# Minibinder mutations against cyanobacterial CheW

The target was the CheW protein from Cyanophyceae.

Target sequence: MSSLTTTDRLKELLPQLFNTQEFKGNNYLRFELTAEIIALIDLQYVQESLTINNDEITVVPNLPEYVMGLMSSHNQVFLAIDLAHLMGFAPTTVNLRQYQAIVIQDTSQMNLWGFTVKRVLGISRYQSEQFTSVNIEIPENLRPFVQKTVIESSSQGSNFSATNHSFLLDLTKLISTKISQLS

Starting binder sequence: PSLRDLEMEFYRVAEGYLRGELRIRDVARAARRVVRYYERILHDRNNRNYLIYKELYERFLADA

Co-folded model of the target and the binder:
Amino acid sequence: MSSLTTTDRLKELLPQLFNTQEFKGNNYLRFELTAEIIALIDLQYVQESLTINNDEITVVPNLPEYVMGLMSSHNQVFLAIDLAHLMGFAPTTVNLRQYQAIVIQDTSQMNLWGFTVKRVLGISRYQSEQFTSVNIEIPENLRPFVQKTVIESSSQGSNFSATNHSFLLDLTKLISTKISQLS
Amino acid sequence: PSLRDLEMEFYRVAEGYLRGELRIRDVARAARRVVRYYERILHDRNNRNYLIYKELYERFLADA
Repeated sequence: MSSLTTTDRLKELLPQLFNTQEFKGNNYLRFELTAEIIALIDLQYVQESLTINNDEITVVPNLPEYVMGLMSSHNQVFLAIDLAHLMGFAPTTVNLRQYQAIVIQDTSQMNLWGFTVKRVLGISRYQSEQFTSVNIEIPENLRPFVQKTVIESSSQGSNFSATNHSFLLDLTKLISTKISQLS
Repeated sequence: PSLRDLEMEFYRVAEGYLRGELRIRDVARAARRVVRYYERILHDRNNRNYLIYKELYERFLADA
């Protein structure tokens, strides 16, 4: 077989980027909230996803324990918040040298929040048909903030949860209910 | 712009190129915008789609 031209390579790769659903799917940031809970955030709210060193967080006194301190990115300063702890789970980011953080832009108030999470898994694309509103066994602390769920295909990730669910978070509700008191 | 916006723009440009309406450098530029989002916003260089956009960017850049 002769080597492919750049045009031939484009023709081969374009379908792999854009499935037969013709771009109806949206992009989500997929992450481990806890060892057993996989969550999604609509990528439109994500300013960036990065690893930060512990020494880049400046501790601030007299804030709730789920507030790790101040962090900065691109000349903006904002709070770093342990997301699992905020939601009432055990802290997942205690005594680490580095944290994986998702910087969220709250468009309603032009605020930034840095949510530290257990591990960022990457970008996933889902069509609306892949989501369900069916009441499944959503952890009680998570339930008020789950907009929809996705039932994942088995075994694509090693150590994938046996529950096979990813939970789309309602960031507007989460921020307004749990975080707005901090300002 | 969102990643979805950049991806949809790349698709539109790629189709226009395949129809002979757009040029090699247009494809390279559109691919670069997606590649930069993964690299600078997401810091994710292991994503399967990123690797595809990266290959296409490099090939079209070389041919431009």

All structures and binding changes described here were predicted by computer, not measured.

## 1. Arg12→Asp + Ile41→His + Asn49→Lys

In the starting binder, Arg12 on helix 1 had no steady target contact. Ile41 on helix 2 packed against target Glu48 and hydrogen-bonded to target Ser49, backbone to backbone. Asn49 on helix 3 lay against target Leu17.

The mutant was predicted to be neutral, and the starting design remained the current lead. Lys49 still reached target Leu17, but Asp12 and His41 made no lasting contacts, and binder Leu3 and Arg4 lost theirs. The contacts did not explain why these losses cost so little.

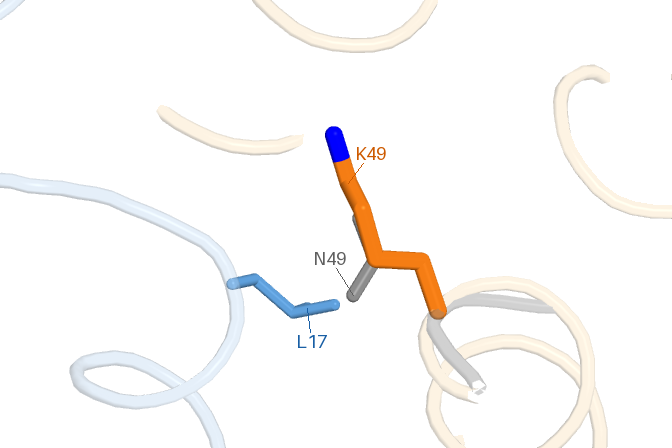
Asn49→Lys beside target Leu17, with the old side chain in gray, the new one in orange and target residues in blue. Dashes in these pictures mark polar contacts in a single prediction; the text goes by what most predictions agree on, which may be fewer bonds.

## 2. Glu7→Val + Arg48→Tyr + Phe60→Arg

Glu7 on helix 1 touched target Phe18, hydrogen-bonded to target Asn27 and formed a salt bridge with target Arg125. On helix 3, Arg48 hydrogen-bonded to target Gln16, and Phe60 covered target Thr6 and Leu10.

Computed binding went down sharply, and no reliable complex emerged. Losing the salt bridge or placing a charge against the target's leucine could each have contributed.

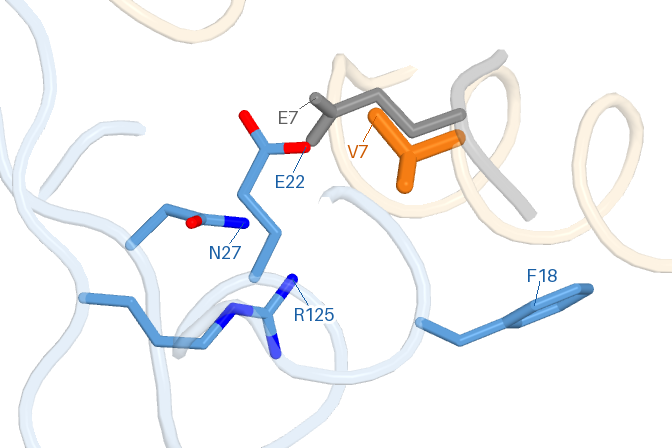
Glu7→Val with target Phe18, Glu22, Asn27 and Arg125.

## 3. Leu18→Glu + Tyr38→Met + Tyr53→Ser + Asp63→Pro

Leu18 on helix 1 rested on target Leu10 and Lys11, while Tyr38 on helix 2 had no stable partner. On helix 3, Tyr53 touched target Leu17, and Asp63 hydrogen-bonded to target Thr6.

This mutant ranked worse than the current lead, and its placement was uncertain. A carboxylate may have suited the nonpolar patch poorly, and proline may have frayed the helix end.

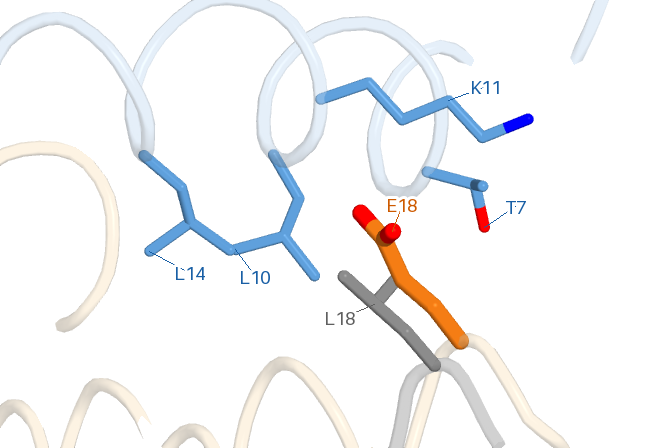
Leu18→Glu with target Thr7, Leu10, Lys11 and Leu14.

## 4. Asn49→Asp

This mutation put a negative charge where the binder's neutral amide met target Leu17.

It was predicted to be deleterious, with no dependable binding mode. In this background, the carboxylate may have shed water beside the leucine without finding a compensating partner.

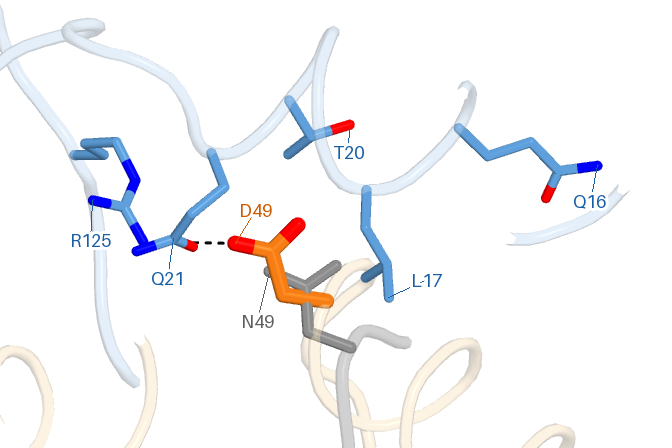
Asn49→Asp with target Gln16, Leu17, Thr20, Gln21 and Arg125.

## 5. Phe10→Tyr + Leu18→Ile + Arg40→Ala + Ile41→Leu

On helix 1, Phe10 packed against target Leu14 and Phe18, and Leu18 against target Leu10 and Lys11. On helix 2, Arg40 grazed target Glu48, and Ile41 met target Glu48 and Ser49.

The mutant ranked about level with the current lead and was not kept. Tyr10 and Ile18 retained the same partners. Ala40 took over the backbone pairing with target Ser49, while Leu41 nestled among target Leu43, Val46, Glu48 and Ile123. The interface probably accommodated these mutations because its hydrophobic character survived.

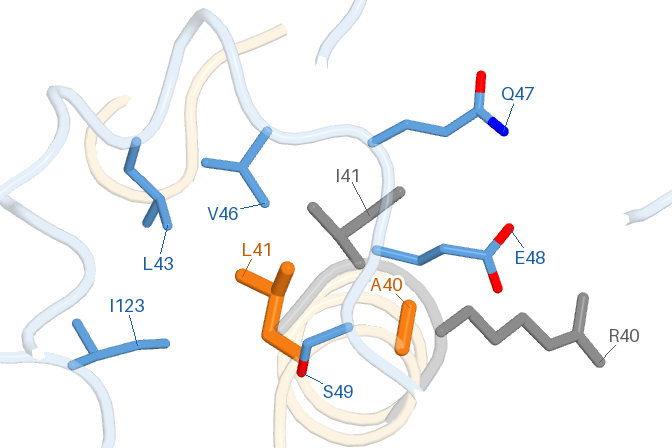
Ile41→Leu + Arg40→Ala with target Leu43, Val46, Gln47, Glu48, Ser49 and Ile123.

## 6. Arg12→Asp + Gly16→Ala + Ala62→Pro

Binder Arg12 and Gly16 sat on helix 1 and Ala62 near the end of helix 3, none in steady contact with the target.

The mutant scored far below the current lead and could not be placed with confidence. Contacts offered no explanation. Asp12 had been tolerated in mutant 1, so crowding by Ala16 or helix distortion by Pro62 seemed likelier causes.

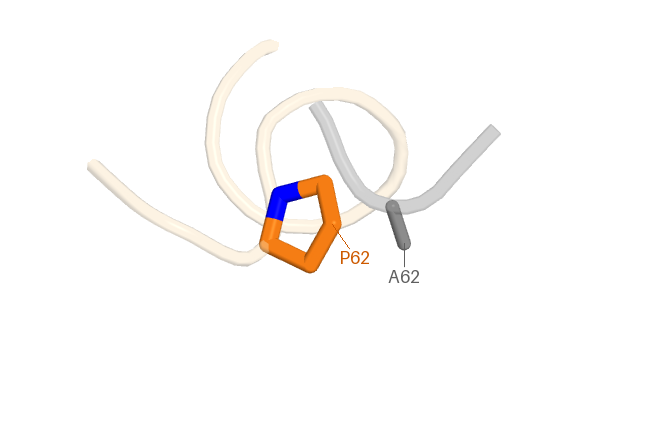
Ala62→Pro, with no target residue close enough to be drawn.

## 7. Tyr53→Gln

The ring of Tyr53, on the binder's third helix, lay against target Leu17.

Computed binding went up, and this mutant became the current lead. Gln53 only brushed target Gln16 and Leu17, but the binder shifted. Its Phe10 reached target Leu13, its Leu18 target Thr7 and its Ile24 target Thr6, while its Tyr11 left target Leu14. The gain probably came from this repositioning more than from the glutamine's own contacts.

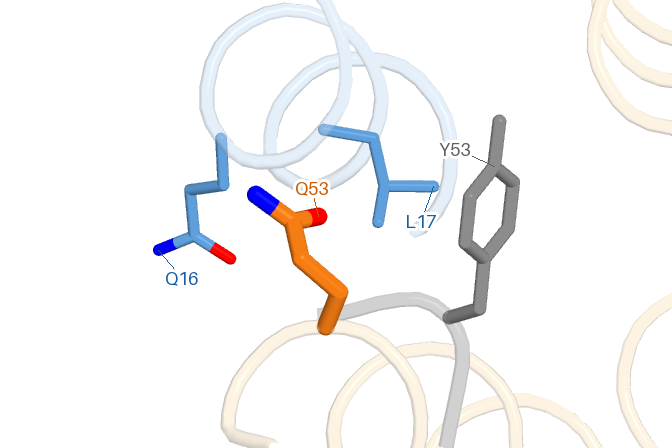
Tyr53→Gln with target Gln16 and Leu17.

## 8. Tyr11→Glu + Tyr37→His + Asn46→Gln

Tyr11 on helix 1 packed against target Phe18, and Tyr37 on helix 2 against target Leu43. Asn46, in the binder's loop, had no regular partner.

The combination was expected to hurt badly, and it gave no trustworthy arrangement. Both tyrosines had covered hydrophobic side chains, which smaller, more polar residues probably shielded less well.

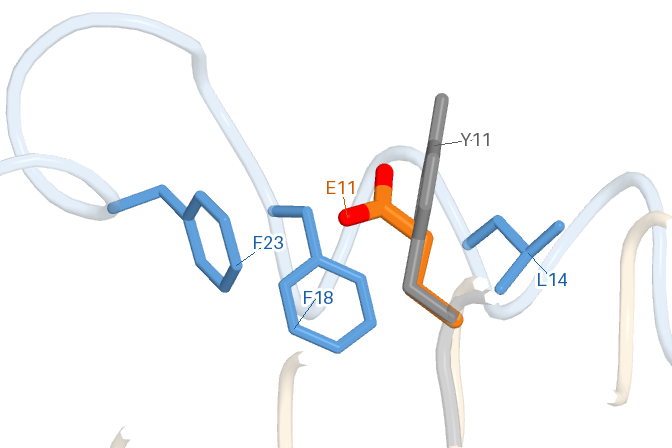
Tyr11→Glu with target Leu14, Phe18 and Phe23.

## 9. Arg4→Tyr + Ile41→Leu + Leu42→Ala + Phe60→Tyr

Arg4 on helix 1 hydrogen-bonded to the backbone of target Gly25. Binder Ile41 bonded to target Ser49 and touched target Ile123, and the loop's Leu42 covered target Gly122 and Ile123. Phe60 on helix 3 met target Leu10 and Leu13.

This mutant ranked much worse, with its position on the target unresolved. Leu41 had been tolerated in mutant 5, so suspicion fell more on the loss of Arg4's hydrogen bond, the reduced bulk at 42 or the added hydroxyl at 60.

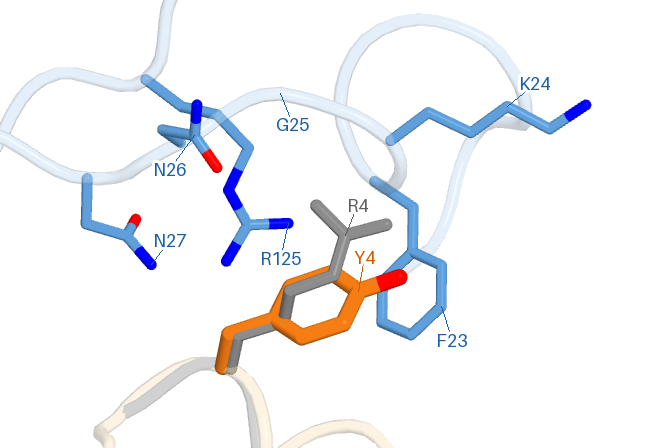
Arg4→Tyr with target Phe23, Lys24, Gly25, Asn26, Asn27 and Arg125.

## 10. Glu15→Gln + Tyr17→His + Arg40→Glu + Arg45→Lys

On helix 1, Glu15 had no steady contact, and Tyr17 packed against target Thr6 and Leu10. Binder Arg40 hydrogen-bonded to the backbone of target Gln47, and the loop's Arg45 skimmed target Thr51.

Computed binding went down steeply. His17 hydrogen-bonded to target Thr7 but lost the tyrosine's packing. Gln15 grazed target Leu14, Glu40 grazed target Glu48, and Lys45 had no partner. Binder Ile41 also left target Ile123. Thinner packing and neighbouring negative charges were plausible causes.

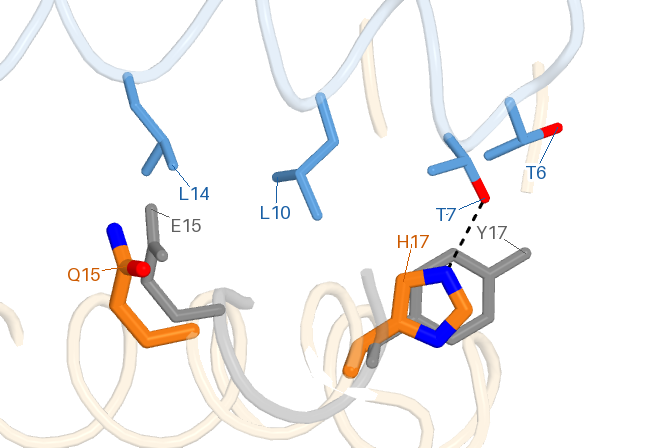
Tyr17→His + Glu15→Gln with target Thr6, Thr7, Leu10 and Leu14.

## 11. Leu18→Asp + Arg40→Asp + Leu51→Tyr

Binder Leu18 touched target Thr7, Leu10 and Lys11, and binder Arg40 bonded to the backbone of target Gln47. Leu51 on helix 3 had no consistent contact.

The mutant was predicted to be strongly deleterious and yielded no credible complex. It echoed mutants 3 and 10, suggesting that acids suited positions 18 and 40 poorly, although neither position was tested alone.

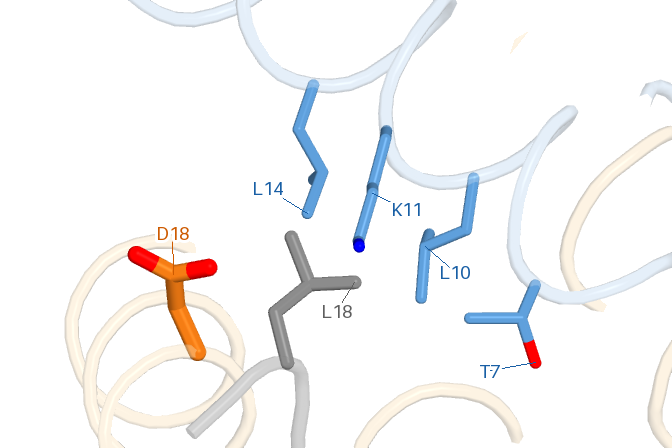
Leu18→Asp with target Thr7, Leu10, Lys11 and Leu14.

## 12. Tyr38→Phe + His43→Trp + Arg59→Tyr

Binder Tyr38 now rested on target Ile123, and the loop's His43 on target Leu50. Arg59 on helix 3 made glancing contact with target Arg9.

The mutant scored well below the current lead. Phe38 kept its partner, Trp43 lay against target Gln100 and Val120, and Tyr59 touched target Thr6 and Arg9 while bonding to the backbone of target Leu4. However, binder Glu7, Phe10 and Leu18 lost packing with target Phe18, Leu13 and Thr7, respectively. The larger rings may have gained their contacts at the expense of helix 1.

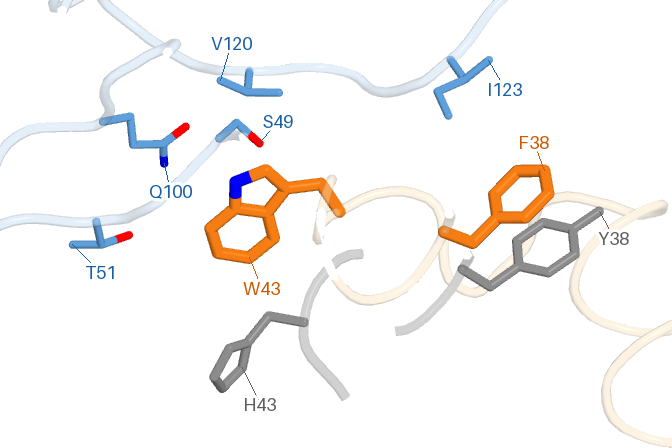
His43→Trp + Tyr38→Phe with target Ser49, Thr51, Gln100, Val120 and Ile123.

## 13. Glu15→Met + His43→Lys + Gln53→Tyr

Binder Glu15 had no steady partner, His43 touched target Leu50, and Gln53 lightly met target Gln16 and Leu17.

The mutant ranked better and became the current lead. Met15 brushed target Leu14, Lys43 hydrogen-bonded to target Thr51 and lay on target Val120, and Tyr53 covered target Leu17 again. The binder shifted, giving up the contacts gained in mutant 7 but returning its Tyr11 to target Leu14 and pairing its Arg40 backbone with target Ser49. Since Tyr53 restored the starting residue, the advantage over the start presumably came from Met15, Lys43 or both.

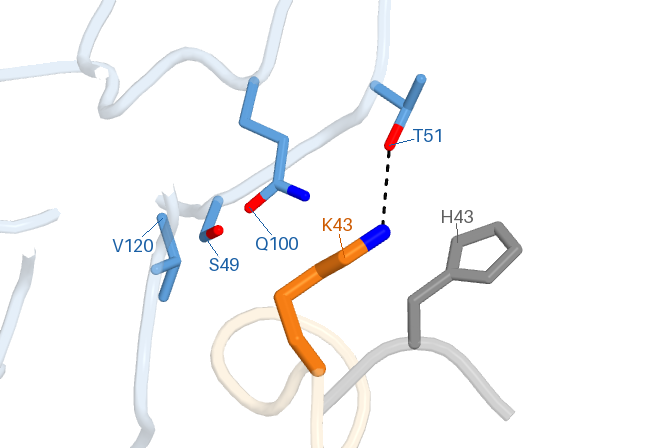
His43→Lys with target Ser49, Thr51, Gln100 and Val120.

## 14. Asp5→Glu + Tyr37→Phe + Arg59→Gln

Asp5 on helix 1 made no lasting contact, and binder Tyr37 packed against target Leu43. Binder Arg59 lay along target Thr6 and Arg9, despite sharing the latter's charge.

These mutations were expected to hurt considerably, and no binding mode was reliable. The first two were conservative and the third removed a like-charge pair, so the contacts did not readily explain the drop. The arginine's packing or the tyrosine's hydroxyl may have mattered.

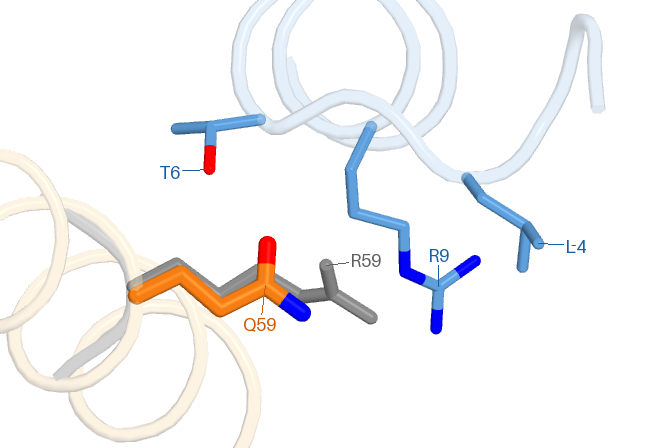
Arg59→Gln with target Leu4, Thr6 and Arg9.

## 15. Asn49→Asp

In the current lead, binder Asn49 touched target Leu17 and also hydrogen-bonded to target Glu22.

Computed binding went down markedly, leaving the complex poorly defined. Aspartate could not donate that hydrogen bond, and it probably brought repulsion that nothing in this background offset.

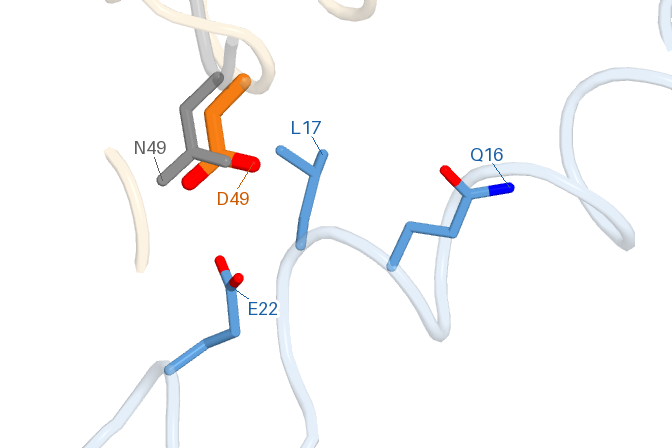
Asn49→Asp with target Gln16, Leu17 and Glu22.

## 16. Ile24→Pro + Ala28→Val + Lys43→Pro + Asn49→Asp

Ile24 and Ala28 on helix 2 had no steady target contacts. Binder Lys43 met target Thr51 and Val120, and binder Asn49 met target Leu17 and Glu22.

The mutant was predicted to be highly beneficial and replaced the current lead. Pro24 and Val28 stayed off the target, and Pro43 packed against target Val120. Asp49 remained beside target Leu17 and Glu22 but formed a salt bridge with target Arg125. Binder Ile41 gained target Val46, while binder Asn47 lost its bond to the backbone of target Ile123.

Because Asp49 alone had been deleterious in the same background, its effect depended on the accompanying mutations. They may have stiffened the loop or adjusted helix 2 so that the carboxylate could pair with the arginine, but none was isolated.

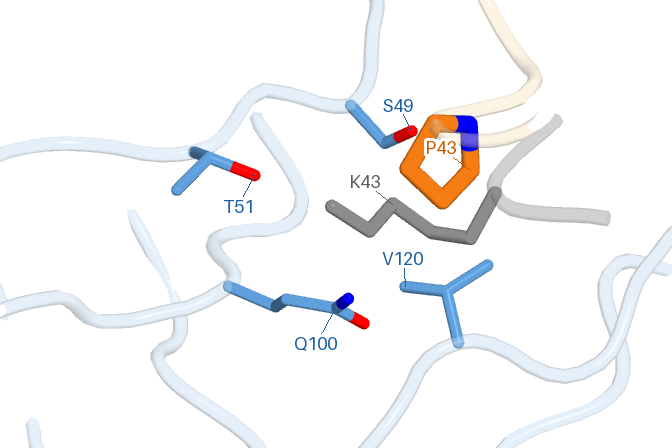
Lys43→Pro with target Ser49, Thr51, Gln100 and Val120.

## The final design and what the predictions favored

Mutant 16 was the best design, with a confidently modelled interface and computed binding far above the start. It carried Glu15→Met + Ile24→Pro + Ala28→Val + His43→Pro + Asn49→Asp.

Final binder sequence: PSLRDLEMEFYRVAMGYLRGELRPRDVVRAARRVVRYYERILPDRNNRDYLIYKELYERFLADA

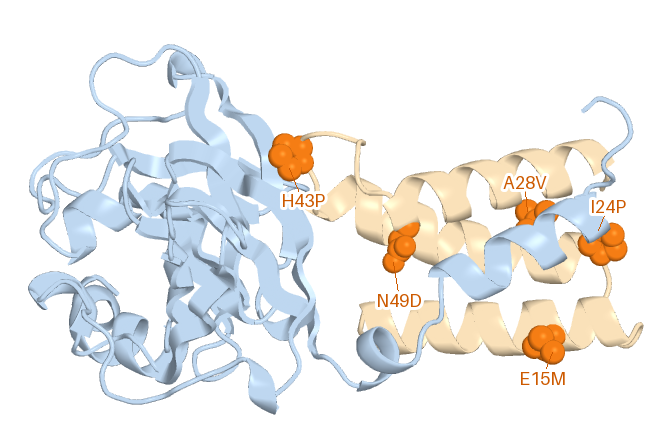
The final complex, with the target in pale blue, the binder in pale orange and side chains that differ from the start as orange spheres.

The predictions favored hydrophobic cover for target Leu10, Leu13, Leu14, Leu17 and Phe18. Binder Phe10, Tyr11, Ala14, Tyr17 and Leu18 supplied it from helix 1, and Ile52, Leu56 and Phe60 from helix 3. Position 53 accepted tyrosine or glutamine. A second patch, target Leu43, Val46, Val120 and Ile123, took aromatics at binder positions 37 and 38, branched aliphatics at 41 and 42, and proline at 43, with backbone pairing to target Ser49 alongside.

Among polar contacts, the favored design paired binder Glu7 and Asp49 with target Arg125, and binder Glu55 with target Arg9. Its arginines at 4, 40 and 48 bonded to the target's backbone. Aspartate at 49 was favored only together with Pro24, Val28 and Pro43.

The predictions argued against charges at binder positions 11, 18 and 60, acids at 40, proline late in helix 3, and bulky rings added together at 43 and 59. These warnings all came from combined mutations, so they remained tentative for any one residue.